# Shaping a minibinder for sperm-specific class P protein 19

The target, sperm-specific class P protein 19 from Rhabditida: MSLTADPPACTVPAAGVSSTHKLVNGGAEKIVFKIKSSNNNEYRIAPVFGFVDPSGSKDVVITRTAGAPKEDKLVVHFASAPADATDAQAAFVAVAPAGTVTIPMSATA

The starting binder, 77 residues long: SILREIVELQEEMAERQGINPRLLRRFRRMIRRSLRRRTRRNGRRLFRFFDNLLSDNEENDRRFRRLLRRAFGDFEQ

Computed backbone of the complex, before any changes:
Amino acid sequence: MSLTADPPACTVPAAGVSSTHKLVNGGAEKIVFKIKSSNNNEYRIAPVFGFVDPSGSKDVVITRTAGAPKEDKLVVHFASAPADATDAQAAFVAVAPAGTVTIPMSATA
Amino acid sequence: SILREIVELQEEMAERQGINPRLLRRFRRMIRRSLRRRTRRNGRRLFRFFDNLLSDNEENDRRFRRLLRRAFGDFEQ
Repeated sequence: MSLTADPPACTVPAAGVSSTHKLVNGGAEKIVFKIKSSNNNEYRIAPVFGFVDPSGSKDVVITRTAGAPKEDKLVVHFASAPADATDAQAAFVAVAPAGTVTIPMSATA
Repeated sequence: SILREIVELQEEMAERQGINPRLLRRFRRMIRRSLRRRTRRNGRRLFRFFDNLLSDNEENDRRFRRLLRRAFGDFEQ
């Protein structure tokens, strides 16, 4: 089971912009995920919970608002989910976490 | 009370995140049951559920962890 991010890093102006990243499921099992951010003051993440179908991908939008530049990260926690699962929040709390993928976030002056 | 403090923080965090009310009710039941017998295992279970469902940043995680330590002691050992 594998999950990767494309692009693998987020570099945006400190004044703010949105960046789109694909979470790519290279495996045969449906993945449920939750995203945690080291900086919820300047970054908004959508969606925070979701699924990625086998051999599929899911777009995640990172939106930054104006703030002082510093290094941050998103950590995507993921696990296998039942193929028939429909509620990502419920599915994520029901499974044991299997891994993480980290997206570094850099802000440029 | 510690129960009220835990529930208030949980509600504050859930309101901003659009969390499924059914899961919030389940979490509140877990809190009540765990406060009746305050073992380290129960503290770890509550923190794990919080971490999976509600955790959104380090400050709120620290606040929640502090409340659990008051109720359950040093549950992370």

The site spans a target helix carrying Q89, A90, F92 and V93, strands carrying K34, K36, S37 and F49, and loop residues such as N40 and D87. Binder residues 18–23 meet the area around Q89, while residues 49–56 reach across V93, the two lysines and N40.

All structures and outcomes here are a model's predictions, unverified by experiment. Each candidate is made from, and compared with, the best design so far: the incumbent.

## Around the target's helix and V48

Candidate 1: Would dropping N20A with N52R from the panel mean missing a better binder?

Result: Yes, the pair is predicted to bind better and becomes the incumbent. Binder N52 rests against target F92 and V93. The longer arginine keeps that packing, reaches P97 and hydrogen-bonds to the backbones of F92 and V95. Binder A20 gives up a hydrogen bond to target D87, while binder I19 settles against target F49. Arginine's reach plausibly helps, but neither substitution is tested alone.

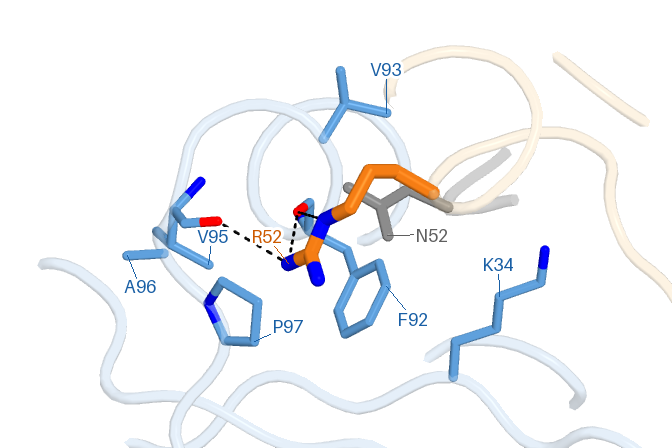
N52R near target F92, V93, V95 and P97, with the old side chain gray, the new one orange and target residues blue. Here and below, any dashes link polar atoms that lie close in one sampled model; the discussion ignores those that don't recur across predictions.

Candidate 2: Does Q17W improve binding, or is it a liability?

Result: It is a predicted liability, so Q17 stays. The glutamine only grazes target K34, V48 and Q89, whereas tryptophan packs against V48. A backbone hydrogen bond to target K34 also shifts from binder L53 to D51. These contacts do not clearly explain the decline.

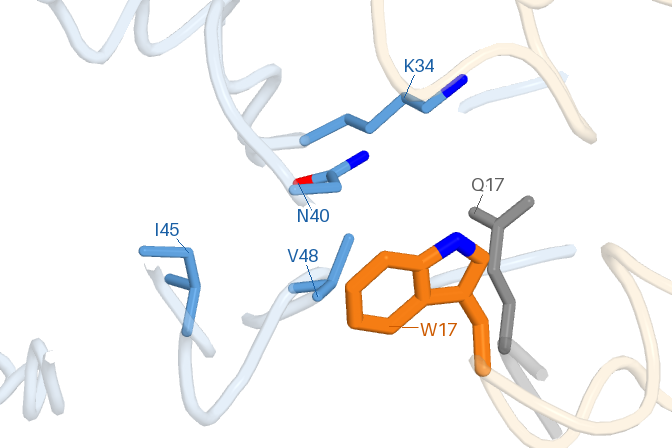
Q17W beside target K34, N40 and V48.

Candidate 3: How does R52Y with L53W rate as a change to binding?

Result: Very harmful in the model, and the incumbent stands. Binder R52 bonds to the target backbone, and L53 lies against target V93. Two bulky rings may fit poorly here, but the candidate cannot be placed reliably, so its contacts are unknown.

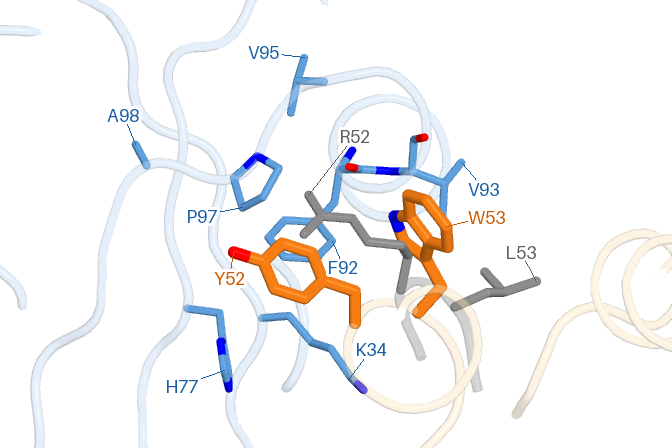
R52Y and L53W with target K34, F92, V93 and P97.

Candidate 4: Is R52Y with L53M worth synthesizing for tighter binding?

Result: No, it is expected to bind far worse and is set aside. Flexible methionine is a gentler replacement for leucine, yet no dependable binding arrangement emerges. Suspicion falls on the shared R52Y, though it is never isolated.

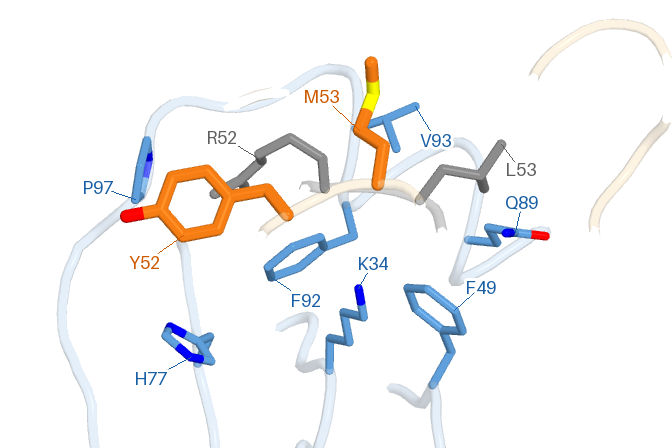
R52Y and L53M with target K34, Q89, F92 and V93.

Candidate 5: Would D51Y with R52W count as affinity maturation?

Result: No, predicted affinity erodes sharply, and the incumbent holds. Binder W52 packs against target H77, F92 and P97 but lacks arginine's bonds to the backbone. Binder Y51 replaces a salt bridge to target K36 with hydrogen bonds and packing, and binder F49 loses touch with target V93. Aromatic packing may be poor compensation for these losses.

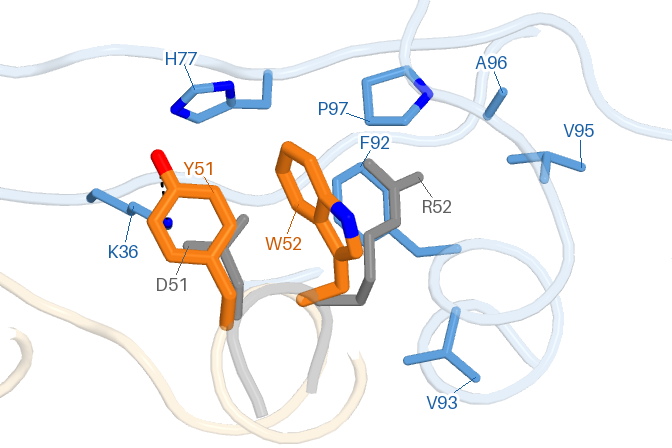
D51Y and R52W near target K36, H77, F92 and P97.

Candidate 6: Would skipping L23I with F49L mean overlooking a better binder?

Result: No, modelled binding declines steeply, so the pair is dropped. In the incumbent, binder L23 leans on target Q89 and binder F49 on target V93. Both replacements remain hydrophobic, suggesting that shape matters, but the new complex is too uncertain to show how.

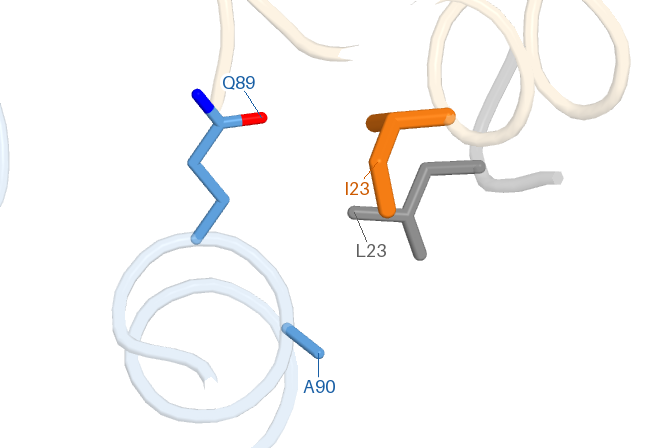
L23I beside target Q89 and A90.

## Along the target's lysines

Candidate 7: Does S55G help binding or hinder it?

Result: It improves predicted binding and is carried forward. Glycine keeps the backbone hydrogen bond to target K34 while giving up serine's bond to target K36. Its conformational freedom may let the binder loop sit more comfortably, though the contacts alone do not explain the gain.

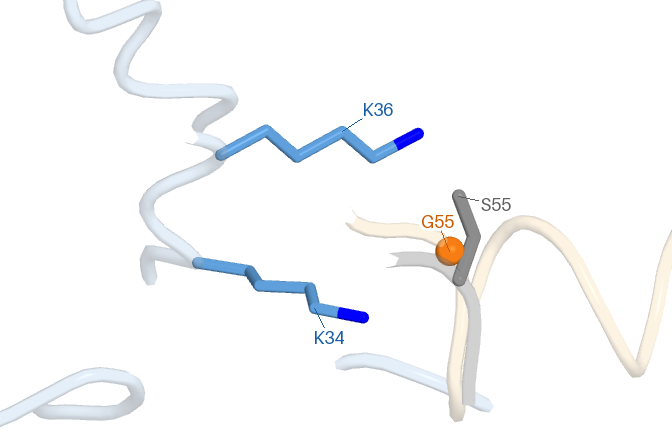
S55G beside target K34 and K36.

Candidate 8: How should L53H with D56W be rated for binding?

Result: As very harmful, according to the prediction, and neither is kept. Binder L53 covers target V93, while binder D56 hydrogen-bonds to target S37 and N40. A more polar histidine and a bulky tryptophan could each disturb those roles, but the model offers no trustworthy placement to check.

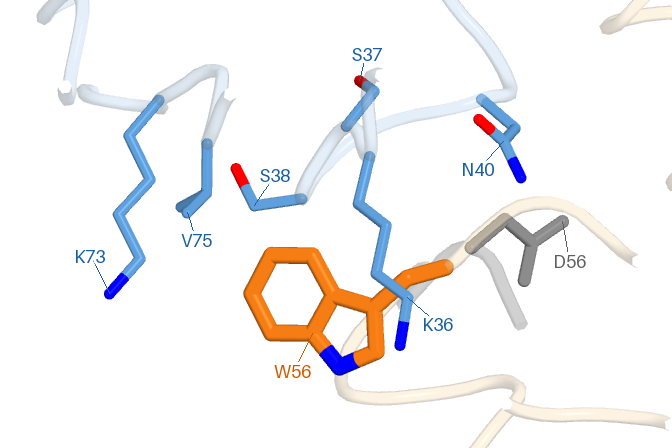
D56W among target K36, S37 and N40.

## Near target D87 and F49

Candidate 9: If tighter binding is the goal, is E11R with R22Y worth making?

Result: Yes, it is predicted to bind better and takes over as incumbent. At binder position 22, a salt bridge to target D87 becomes a tyrosine hydrogen bond, so a positive charge appears unnecessary there. Position 11 has no lasting target contact before or after, but its charge reversal could act indirectly, leaving the credit unassigned.

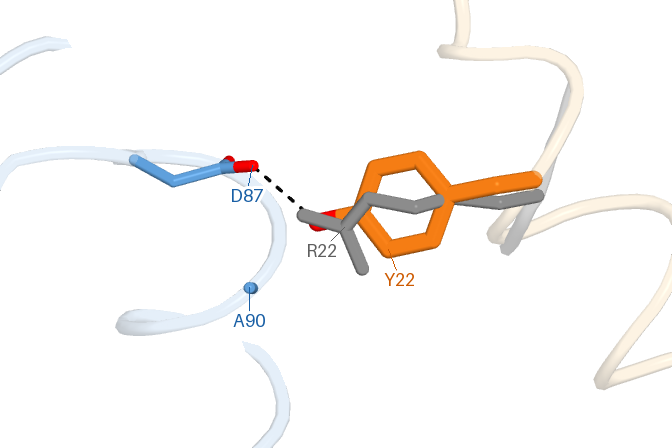
R22Y beside target D87 and A90.

Candidate 10: Would I19S with Y22N mature affinity?

Result: No, computed affinity falls a long way, and the incumbent remains. Serine removes the hydrophobic bulk that binder I19 lays against target F49, and asparagine may be too short to reach target D87. Both explanations are inferences, since the candidate's position is unresolved.

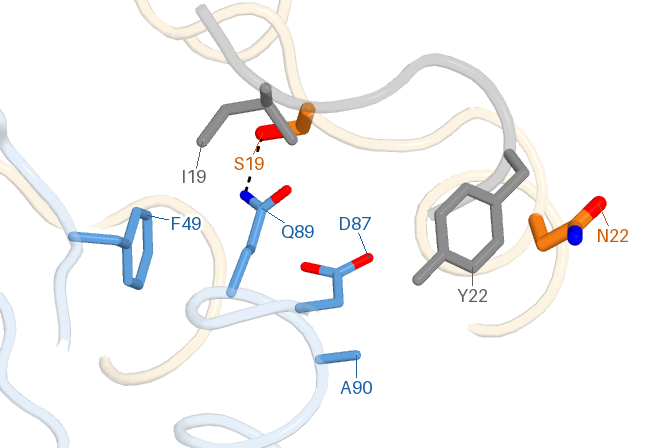
I19S and Y22N with target F49, D87 and Q89.

## The K36–N40 stretch and its surroundings

Candidate 11: Would leaving D51S off the panel cost us a better binder?

Result: Yes, modelled binding improves, and D51S joins the incumbent. Aspartate's salt bridge to target K36 gives way to hydrogen bonds from serine's side chain and backbone. Binder D61 now supplies a salt bridge to that lysine, so the benefit may come from adding hydrogen bonds while preserving charge pairing.

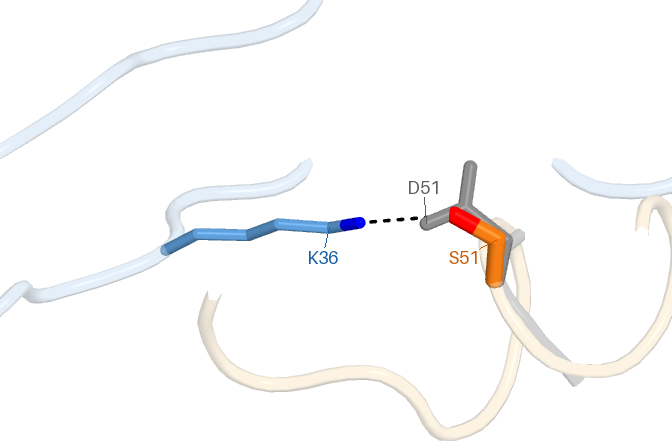
D51S beside target K36.

Candidate 12: Is V7L with D56G an improvement or a liability?

Result: A large predicted liability, so it is discarded. Binder D56 makes a backbone-to-backbone hydrogen bond with target S37 and also bonds to N40, whereas glycine merely brushes target K36. Binder R16 and Q17 lose their packing on target N40 and V48 as well. Position 7 makes no consistent target contact either way.

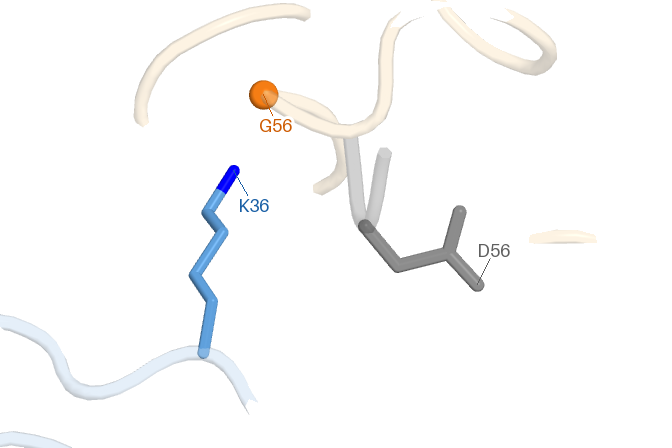
D56G near target K36, with the old binder overlaid on the new pose.

Candidate 13: What rating does L3R with D56G earn for binding?

Result: Strongly harmful in the prediction, leaving the incumbent in place. Neither residue at position 3 steadily engages the target. The bonds to target S37 and N40 vanish again, along with the packing by binder R16 and Q17 and a bond from binder S51 to target K36. The repetition points toward D56G.

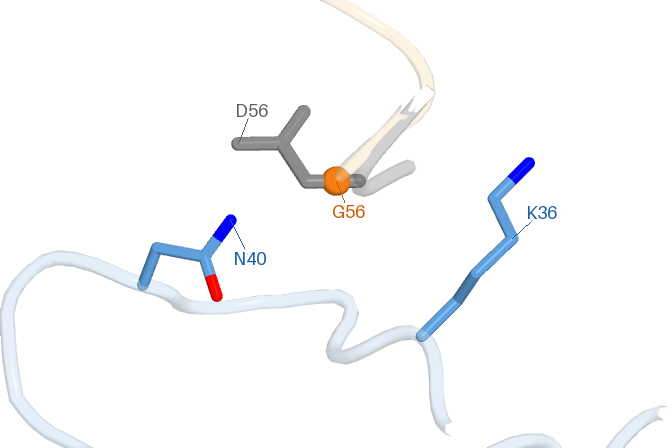
D56G with target K36 and N40.

Candidate 14: Does D56G with N57D merit synthesis as a route to tighter binding?

Result: No, expected binding is far weaker, and the pair is left behind. This time binder G56 keeps the backbone bond to target S37, and position 57 goes from a glancing contact to a hydrogen bond with target N40. Even so, the same binder R16, Q17 and S51 contacts disappear. An aspartate one position along apparently cannot stand in for D56.

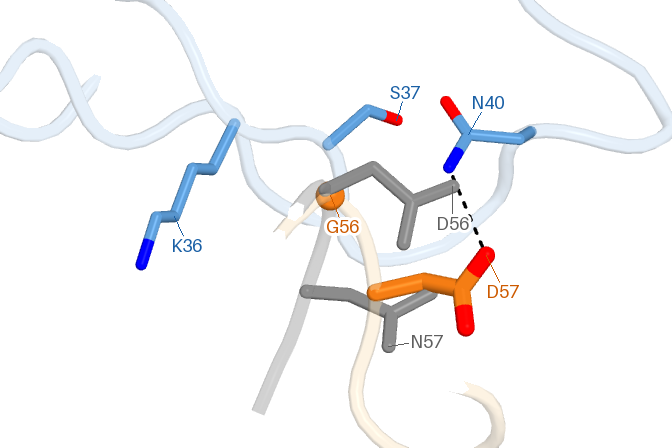
D56G and N57D with target K36, S37 and N40.

Candidate 15: Is R65E an affinity-maturing substitution?

Result: No, predicted affinity stays about flat, and R65 is retained. Neither side chain makes sustained target contact from the binder's fourth helix, which may explain why reversing the charge matters so little.

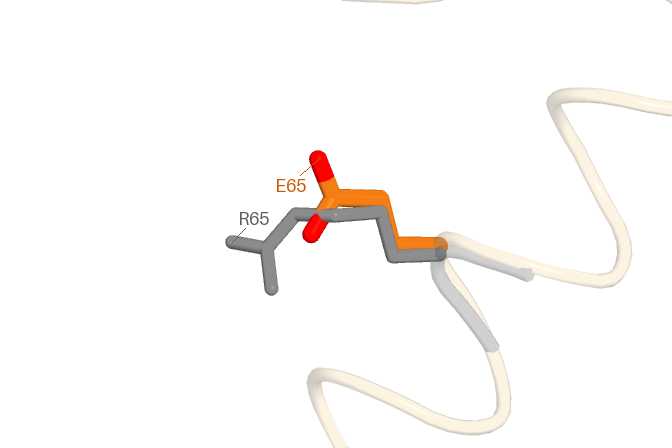
R65E, with no target residue close enough to draw.

Candidate 16: Would passing over S51A with L53G mean missing a better binder?

Result: No, computed binding is much worse, and the incumbent is unchanged. Alanine lacks the hydroxyl that bonds to target K36. Glycine removes the side chain covering target V93 and may loosen the binder's third helix. Without a reliable model of the complex, the cause remains uncertain.

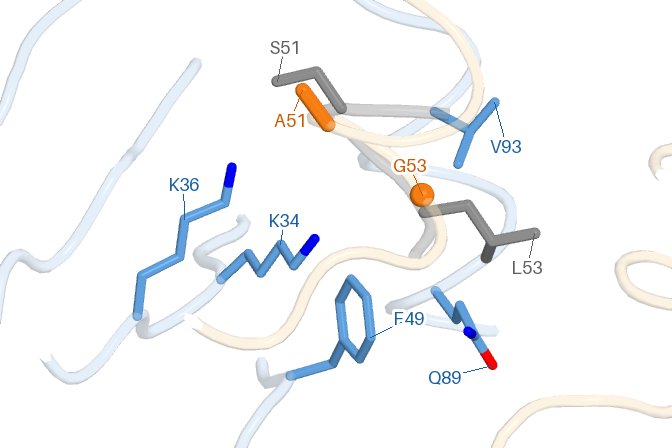
S51A and L53G near target K34, K36 and V93.

## The whole interface

The best design is candidate 11: SILREIVELQREMAERQGIAPYLLRRFRRMIRRSLRRRTRRNGRRLFRFFSRLLGDNEENDRRFRRLLRRAFGDFEQ

It carries E11R, N20A, R22Y, D51S, N52R and S55G. It is predicted to bind far better than the start, with a confidently modelled interface.

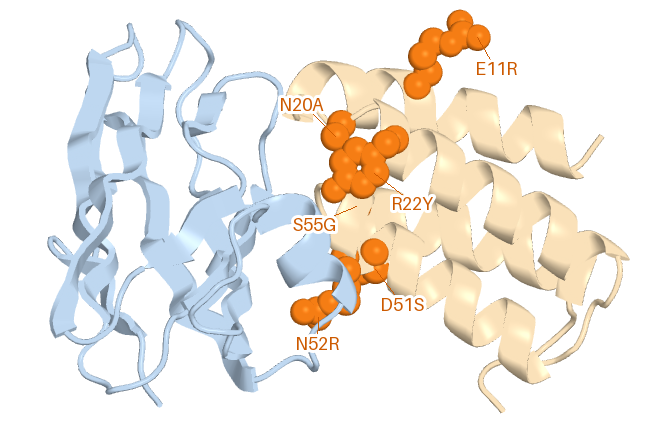
The final complex, with the target pale blue, the binder pale orange and side chains that differ from the start as orange spheres.

Around the target's helix, the predictions favor arginine at binder position 52, where it both packs and bonds to the target backbone. They also favor keeping the binder's hydrophobic I19, L23, F49 and L53, with a hydrogen-bonding Y22 facing target D87.

Along the strands, the predictions favor a small hydroxyl side chain at binder position 51 and an acid at 61 for target K36, glycine at 55 beside target K34, and aspartate at 56 for target S37 and N40. They disfavor tryptophan at binder position 17. On the evidence of paired substitutions, they also argue against aromatics at 52, replacing L53 and putting glycine at 56.